The target is UPF0235 protein ASE94_05530 from Devosiaceae.

Target sequence: MLSLRVTPNAGRDAIDGIEQRDDGTAVLRLRVSAVPDKGKANAAVLALLAKSLSIPKSSLTLVSGELSRFKTVHVVGDIDILVSRLSTLG

Starting nanobody binder, numbered sequentially: QVQLQESGGGLVQAGGSLRLSCAGSGRTGPYFREAWFRQAPGKEREFVSSIYEANGRTVYRDSVKGRFTIARDNAANAVYLQMNSLKPEDTAVYYCAAALLPGAFDYWGQGTQVTVSS

Structure prediction before any mutation:
Amino acid sequence: MLSLRVTPNAGRDAIDGIEQRDDGTAVLRLRVSAVPDKGKANAAVLALLAKSLSIPKSSLTLVSGELSRFKTVHVVGDIDILVSRLSTLG
Amino acid sequence: QVQLQESGGGLVQAGGSLRLSCAGSGRTGPYFREAWFRQAPGKEREFVSSIYEANGRTVYRDSVKGRFTIARDNAANAVYLQMNSLKPEDTAVYYCAAALLPGAFDYWGQGTQVTVSS
Repeated sequence: MLSLRVTPNAGRDAIDGIEQRDDGTAVLRLRVSAVPDKGKANAAVLALLAKSLSIPKSSLTLVSGELSRFKTVHVVGDIDILVSRLSTLG
Repeated sequence: QVQLQESGGGLVQAGGSLRLSCAGSGRTGPYFREAWFRQAPGKEREFVSSIYEANGRTVYRDSVKGRFTIARDNAANAVYLQMNSLKPEDTAVYYCAAALLPGAFDYWGQGTQVTVSS
């Protein structure tokens, strides 16, 4: 499970890095240019992740936070490769 | 199957030191990060410290900064928490945890009791 903090309606799509929250959990910060129309922003989030992690978009499923800037995404794939890619983003 | 096993807990007088260990088994691949949490009776579980496996960056709860040190030994597949200048308020069950990805922790140990007496 991958936790995200999303900023919609940004100047461009980007992954900004890793933030640790006060409860000790971490989130991946990202920005999308899509407007905060929930379906459009969520689709842009999944597309950005697929591109950034070099995996098929079908490997990503939004499991919670459809209407929230804090989202949880289920990721299917080689976990060692995913850990390596995510470690280079922060 | 991944298992995390804490050790090193016990009874210590205030001002003393303990070193907790968390040994992992069932996976030799990387985690995104590992952490220590603690829970005192009647209280919510709270974050103590974490370490990012790839770059070694550490994070500490404010109340333990300067007293506790987290470290990872990749060869031993173990994480340590060195606890110095212990106070009665540090009394709790300490849990180690590991996360594969940014987010919640995927794996948790059974916990080890730390009791700090006056």

All structures and binding effects here are computed predictions, not measurements.

## Mutant 1

Q: Binder Pro102 (CDR3) packs against target Leu2, Ile18 and Leu86 and shares a backbone hydrogen bond with Ser3. How does P102S alter the predicted interaction?

A: It is diminished, and no reliable pose emerges. Serine probably lacks the rigidity and nonpolar surface that suit this hydrophobic patch.

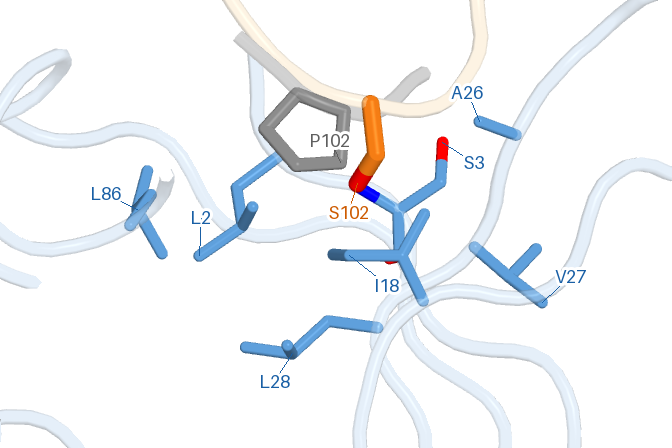
P102S overlaid on the earlier pose near target Leu2, Ser3, Ile18 and Leu86, with the old side chain gray, the new orange and target residues blue. In every panel, a dashed line is a polar contact in that particular model; a bond that most other predictions lack is treated as absent in the text.

## Mutant 2

Q: Binder Leu100 (CDR3) rests on target Ile79. Is L100G predicted to bind worse?

A: Yes, worse, with an uncertain pose. Glycine removes a hydrophobic side chain and may loosen the loop.

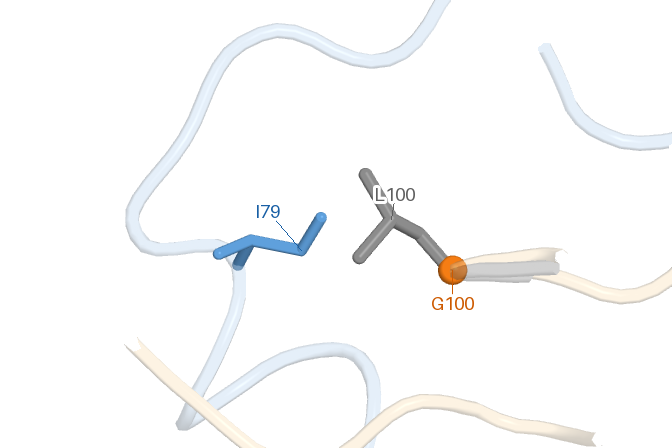
L100G beside target Ile79.

## Mutant 3

Q: Binder Gly103 (CDR3) shares a backbone hydrogen bond with target Ala26. Would G103Q be a stronger or weaker predicted binder?

A: Weaker, it seems, and it cannot be placed with confidence. Such close backbone pairing may leave no room for glutamine.

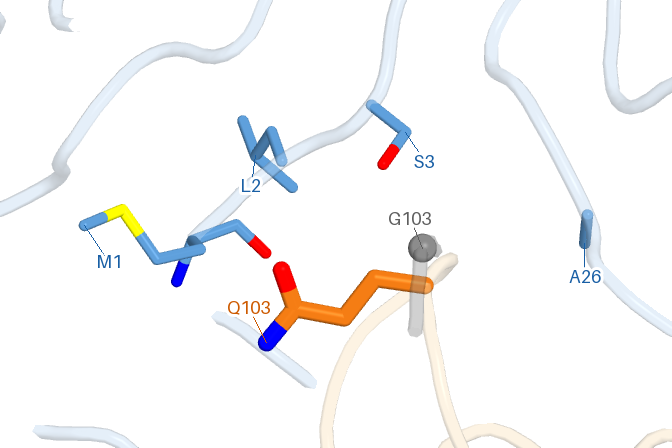
G103Q near target Ser3 and Ala26.

## Mutant 4

Q: Binder Tyr52 (CDR2) leans on target Ile18. What does Y52H do to the modelled interaction?

A: It weakens it, leaving the binding mode unclear. The smaller, more polar histidine may fill this space poorly.

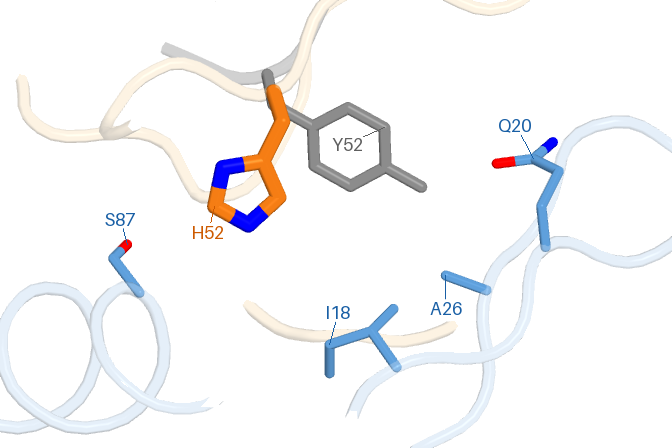
Y52H near target Ile18 and Gln20.

## Mutant 5

Q: Binder Arg33 (CDR1) hydrogen-bonds to target Gln20 and the Gly24 backbone, and touches Ala26. Is R33Q expected to bind worse?

A: No, far better, and it becomes the current lead. Gln33 keeps both hydrogen bonds but leaves Ala26. Binder Tyr52 gains a hydrogen bond to Gln20, and Pro102 trades target Leu86 for Ala26 and Val27. A shorter, neutral side chain probably lets its neighbors settle in and avoids burying a charge.

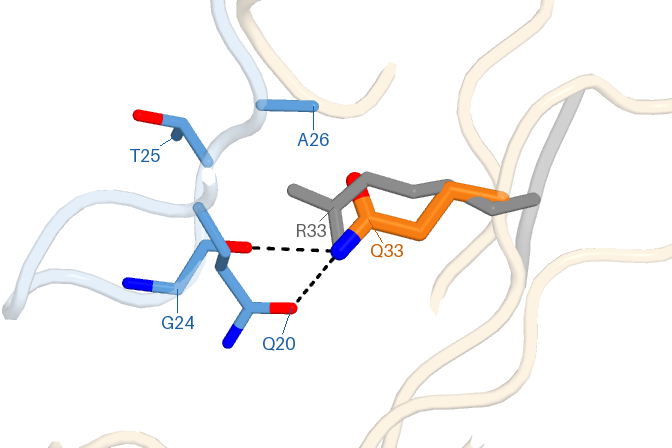
R33Q with target Gln20, Gly24 and Ala26.

## Mutant 6

Q: Binder Ala54 (CDR2) touches target Ser87. Would A54S make a stronger or weaker candidate in the model?

A: Neither; it seems equivalent and is not kept. Serine holds the same contact, its hydroxyl apparently adding little.

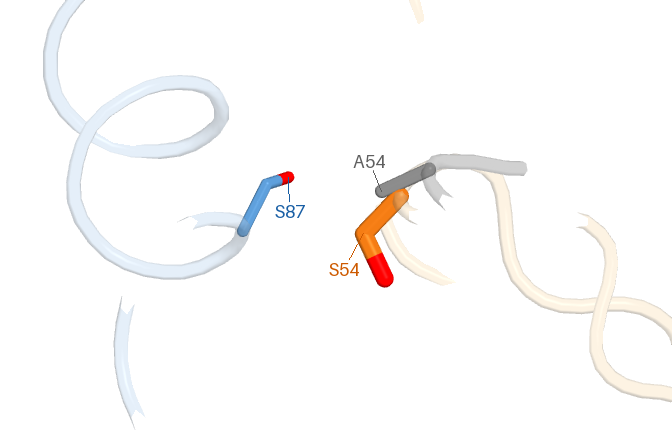
A54S beside target Ser87.

## Mutant 7

Q: Binder Arg27 (CDR1) forms a salt bridge with target Asp80. How does R27N change the computed interaction?

A: It is diminished. Asn27 finds no lasting partner, and binder Leu101 loses target Ile79. Asparagine presumably lacks the reach and charge to hold Asp80.

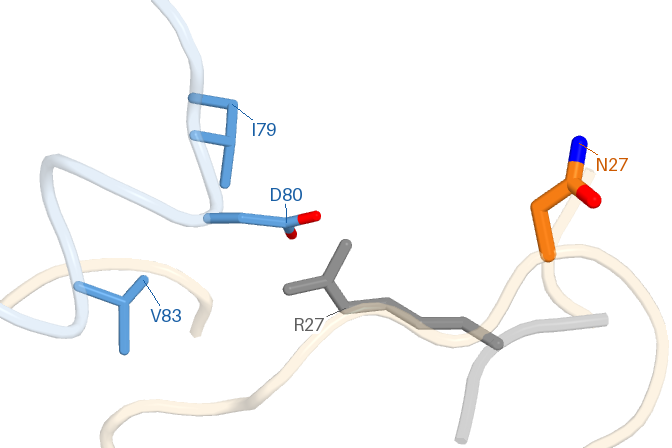
R27N near target Ile79 and Asp80.

## Mutant 8

Q: Binder Leu101 (CDR3) packs against target Ile79, Leu82 and Leu86. Is L101P predicted to bind worse?

A: Yes, worse. Proline only grazes target Met1, Ile79, Val83 and Leu86, and binder Pro102 loses Val27. The short ring probably underfills this hydrophobic site and may distort the loop.

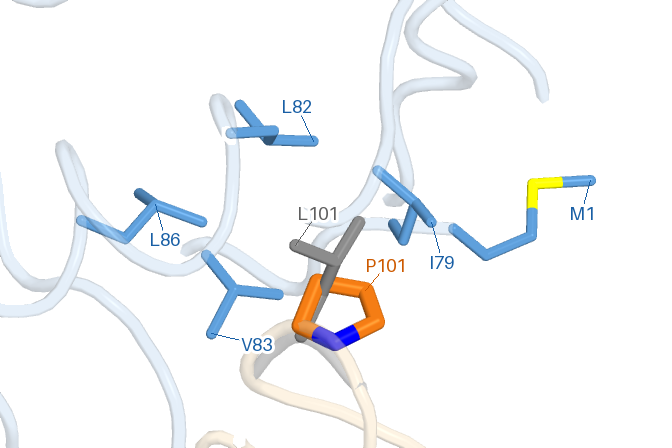
L101P near target Ile79, Leu82 and Leu86.

## Mutant 9

Q: Binder Glu53 (CDR2) makes no steady contact with the target. Would E53L be a stronger or weaker predicted binder?

A: Stronger, it seems, and it joins R33Q in the current lead. Leu53 rests on target Ser87, and binder Leu101 gains Val83. Replacing an idle charge with nonpolar surface likely improves packing along this helix.

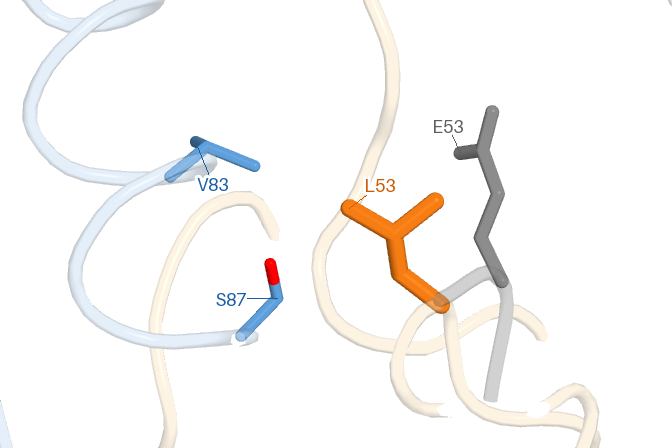
E53L with target Val83 and Ser87.

## Mutant 10

Q: Binder Ala54, now next to Leu53, still touches target Ser87. How does A54S alter the predicted interaction this time?

A: It leaves it essentially unaltered, so alanine stays. The Ser87 contact persists, suggesting that either small residue serves.

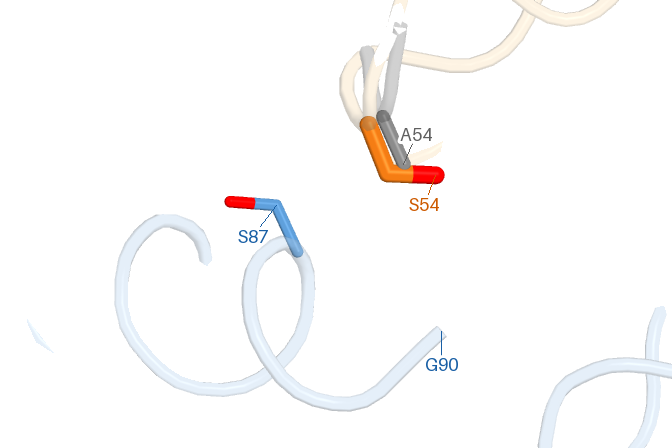
A54S near target Ser87 and Gly90.

## Mutant 11

Q: Binder Leu101 now contacts target Ile79, Leu82, Val83 and Leu86. Is L101R expected to bind worse?

A: Yes, worse. Arginine abandons all four for target Met1 and Leu2. Nearby contacts reshuffle, with binder Pro102 exchanging Ile18 for Leu86. The hydrophobic site probably disfavors a charge.

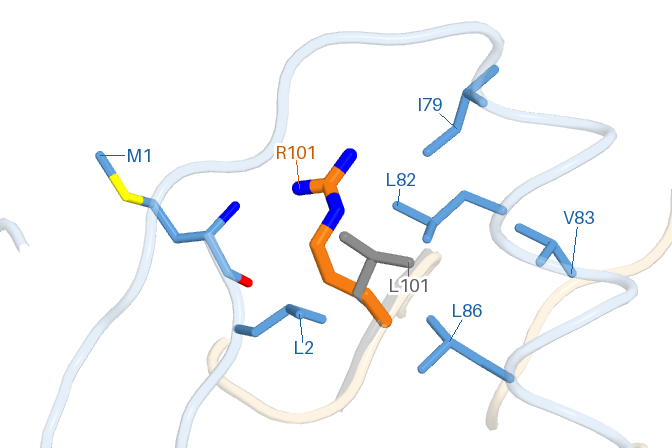
L101R with target Met1, Leu2, Leu82 and Leu86.

## Mutant 12

Q: Binder Leu101 keeps those four hydrophobic partners in the current lead. Would L101Y be a stronger or weaker candidate in the model?

A: Stronger, it seems, and the swap is carried forward. Tyr101 gives up target Ile79 but retains Leu82, Val83 and Leu86 and adds Met1 and Val75. Its longer, flat side chain likely fills the site more fully.

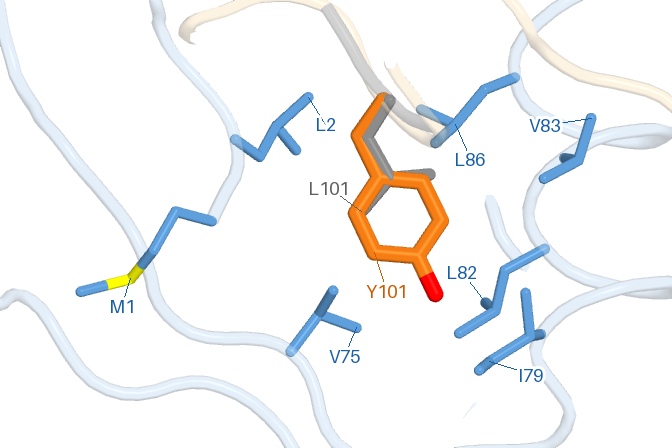
L101Y among target Met1, Val75, Leu82, Val83 and Leu86.

## Mutant 13

Q: Binder Tyr101 lies against target Met1, Val75, Leu82, Val83 and Leu86. What does Y101W do to the computed interaction?

A: It greatly diminishes it. Tryptophan trades target Val83 for Leu2, binder Phe32 loses Ser87, and binder Arg57 gains a hydrogen bond to the Ile18 backbone. These changes hardly explain so large a drop, though the double ring may be too bulky.

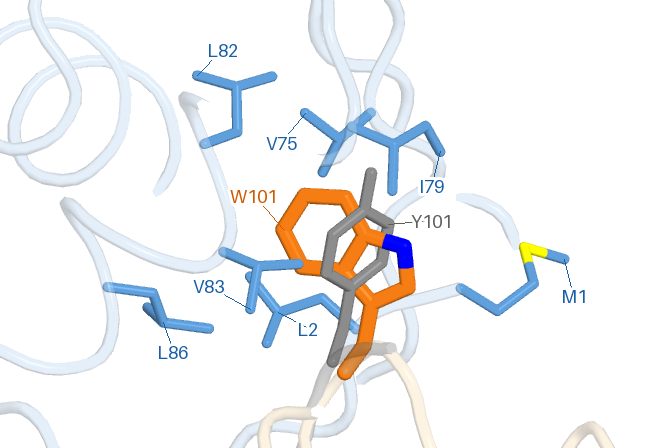
Y101W among target Met1, Leu2, Val75, Val83 and Leu86.

## Mutant 14

Q: Binder Val59 (CDR2) sits against target Gln20. Is V59L predicted to bind worse?

A: Yes, worse. Leucine still touches Gln20, and binder Tyr52 now packs there too. However, binder Gln33 and Ser50 lose their hydrogen bonds to it, and framework Phe47 loses its contact. The larger side chain may nudge Gln20 out of position.

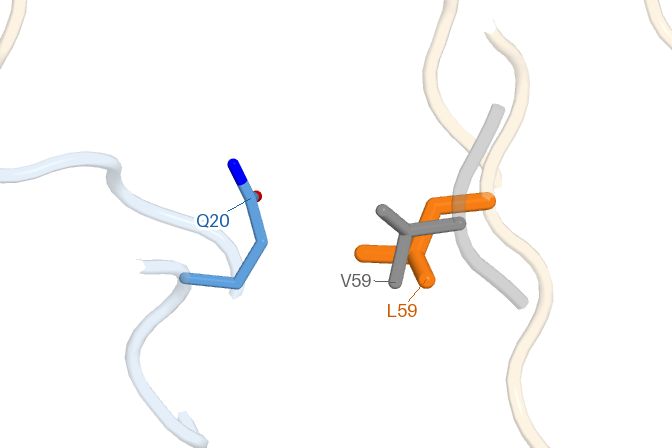
V59L beside target Gln20.

## Mutant 15

Q: Binder Arg57 (CDR2) only brushes target Ile18. Would R57W be a stronger or weaker predicted binder?

A: Neither; it seems equivalent and is set aside. Tryptophan settles on Ile18 and binder Tyr101 gains target Leu2, but these extra contacts bring no clear benefit.

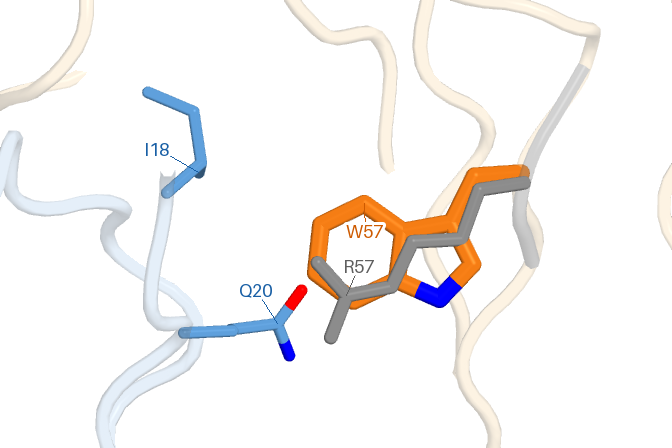
R57W near target Ile18 and Gln20.

## Mutant 16

Q: Binder Ala104 (CDR3) skims target Ser3 and Thr25. How does A104L alter the modelled interaction?

A: It barely changes it, so alanine remains. Leucine skims the same residues, suggesting there is no pocket here to fill.

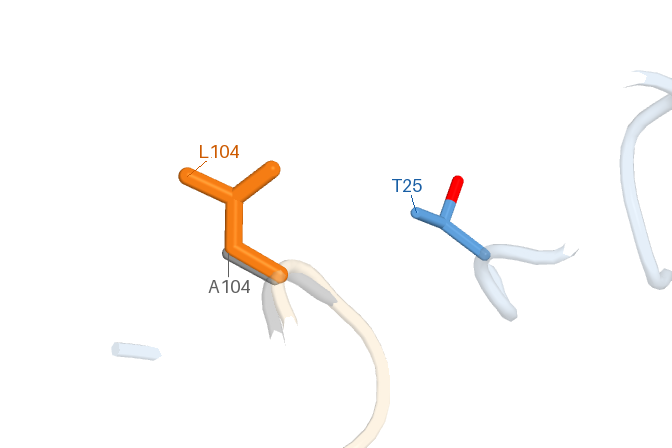
A104L beside target Thr25.

## Mutant 17

Q: Binder Tyr52 now hydrogen-bonds to target Gln20 and packs against Ala26. Is Y52V expected to bind worse?

A: Yes, far worse. Valine scarcely reaches Gln20. Binder Phe47 trades Gln20 for Asp23, Leu53 loses Ser87, and Tyr101 trades Val75 for Leu2. Since histidine also fares worse, this position probably needs tyrosine's length and hydroxyl.

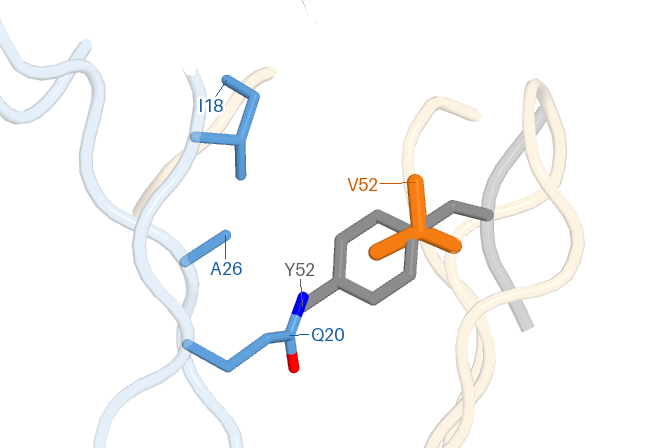
Y52V near target Gln20 and Ala26.

## Mutant 18

Q: Binder Ser50 (CDR2) hydrogen-bonds to target Gln20. Would S50V be a stronger or weaker candidate in the model?

A: Much weaker, it seems. Valine cannot make that bond and hardly meets Gln20. Binder Gln33 loses its own bond to Gln20, Phe47 loses contact with it, and Tyr52 leaves target Ala26. A branched nonpolar group likely disrupts the whole polar cluster.

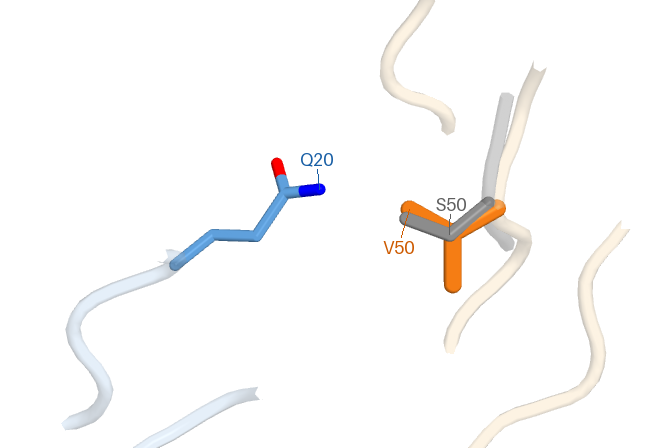
S50V beside target Gln20.

## What the target wants

The best design carries R33Q, E53L and L101Y. It is predicted to bind far better than the start, with a confidently modelled interface.

Final sequence: QVQLQESGGGLVQAGGSLRLSCAGSGRTGPYFQEAWFRQAPGKEREFVSSIYLANGRTVYRDSVKGRFTIARDNAANAVYLQMNSLKPEDTAVYYCAAALYPGAFDYWGQGTQVTVSS

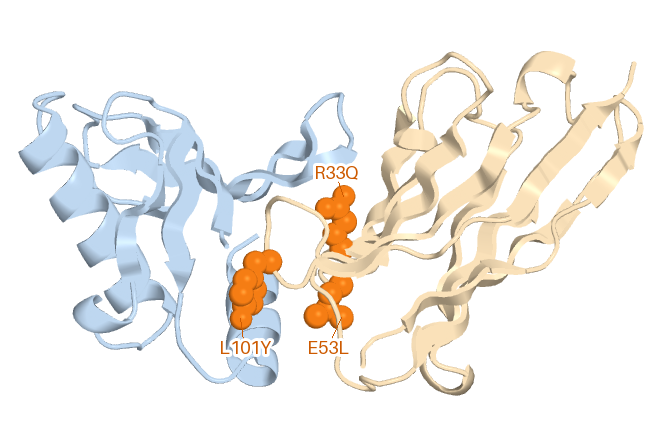
The final complex, with the target pale blue, the binder pale orange and the changed side chains as orange spheres.

The predictions favor a snug polar cluster around target Gln20. Binder Gln33, Ser50 and Tyr52 supply the hydrogen bonds, while Phe47 and Val59 pack alongside. Neutral glutamine is preferred to arginine at position 33.

They also favor hydrophobic cover for the target's helix: binder Leu100 on Ile79 and Val83, Tyr101 between Met1, Val75, Leu82, Val83 and Leu86, and Leu53 on Ser87. Binder Arg27 adds a long, positive partner for target Asp80, while Pro102 and Gly103 pair their backbones with target Ser3 and Ala26.

The predictions argue against removing the polar groups around target Gln20, enlarging binder Val59, shrinking Leu100, replacing Arg27, Pro102 or Gly103, and putting proline, a charge or tryptophan's bulk at position 101. Binder positions 54, 57 and 104 tolerate the swaps tried, with no predicted gain.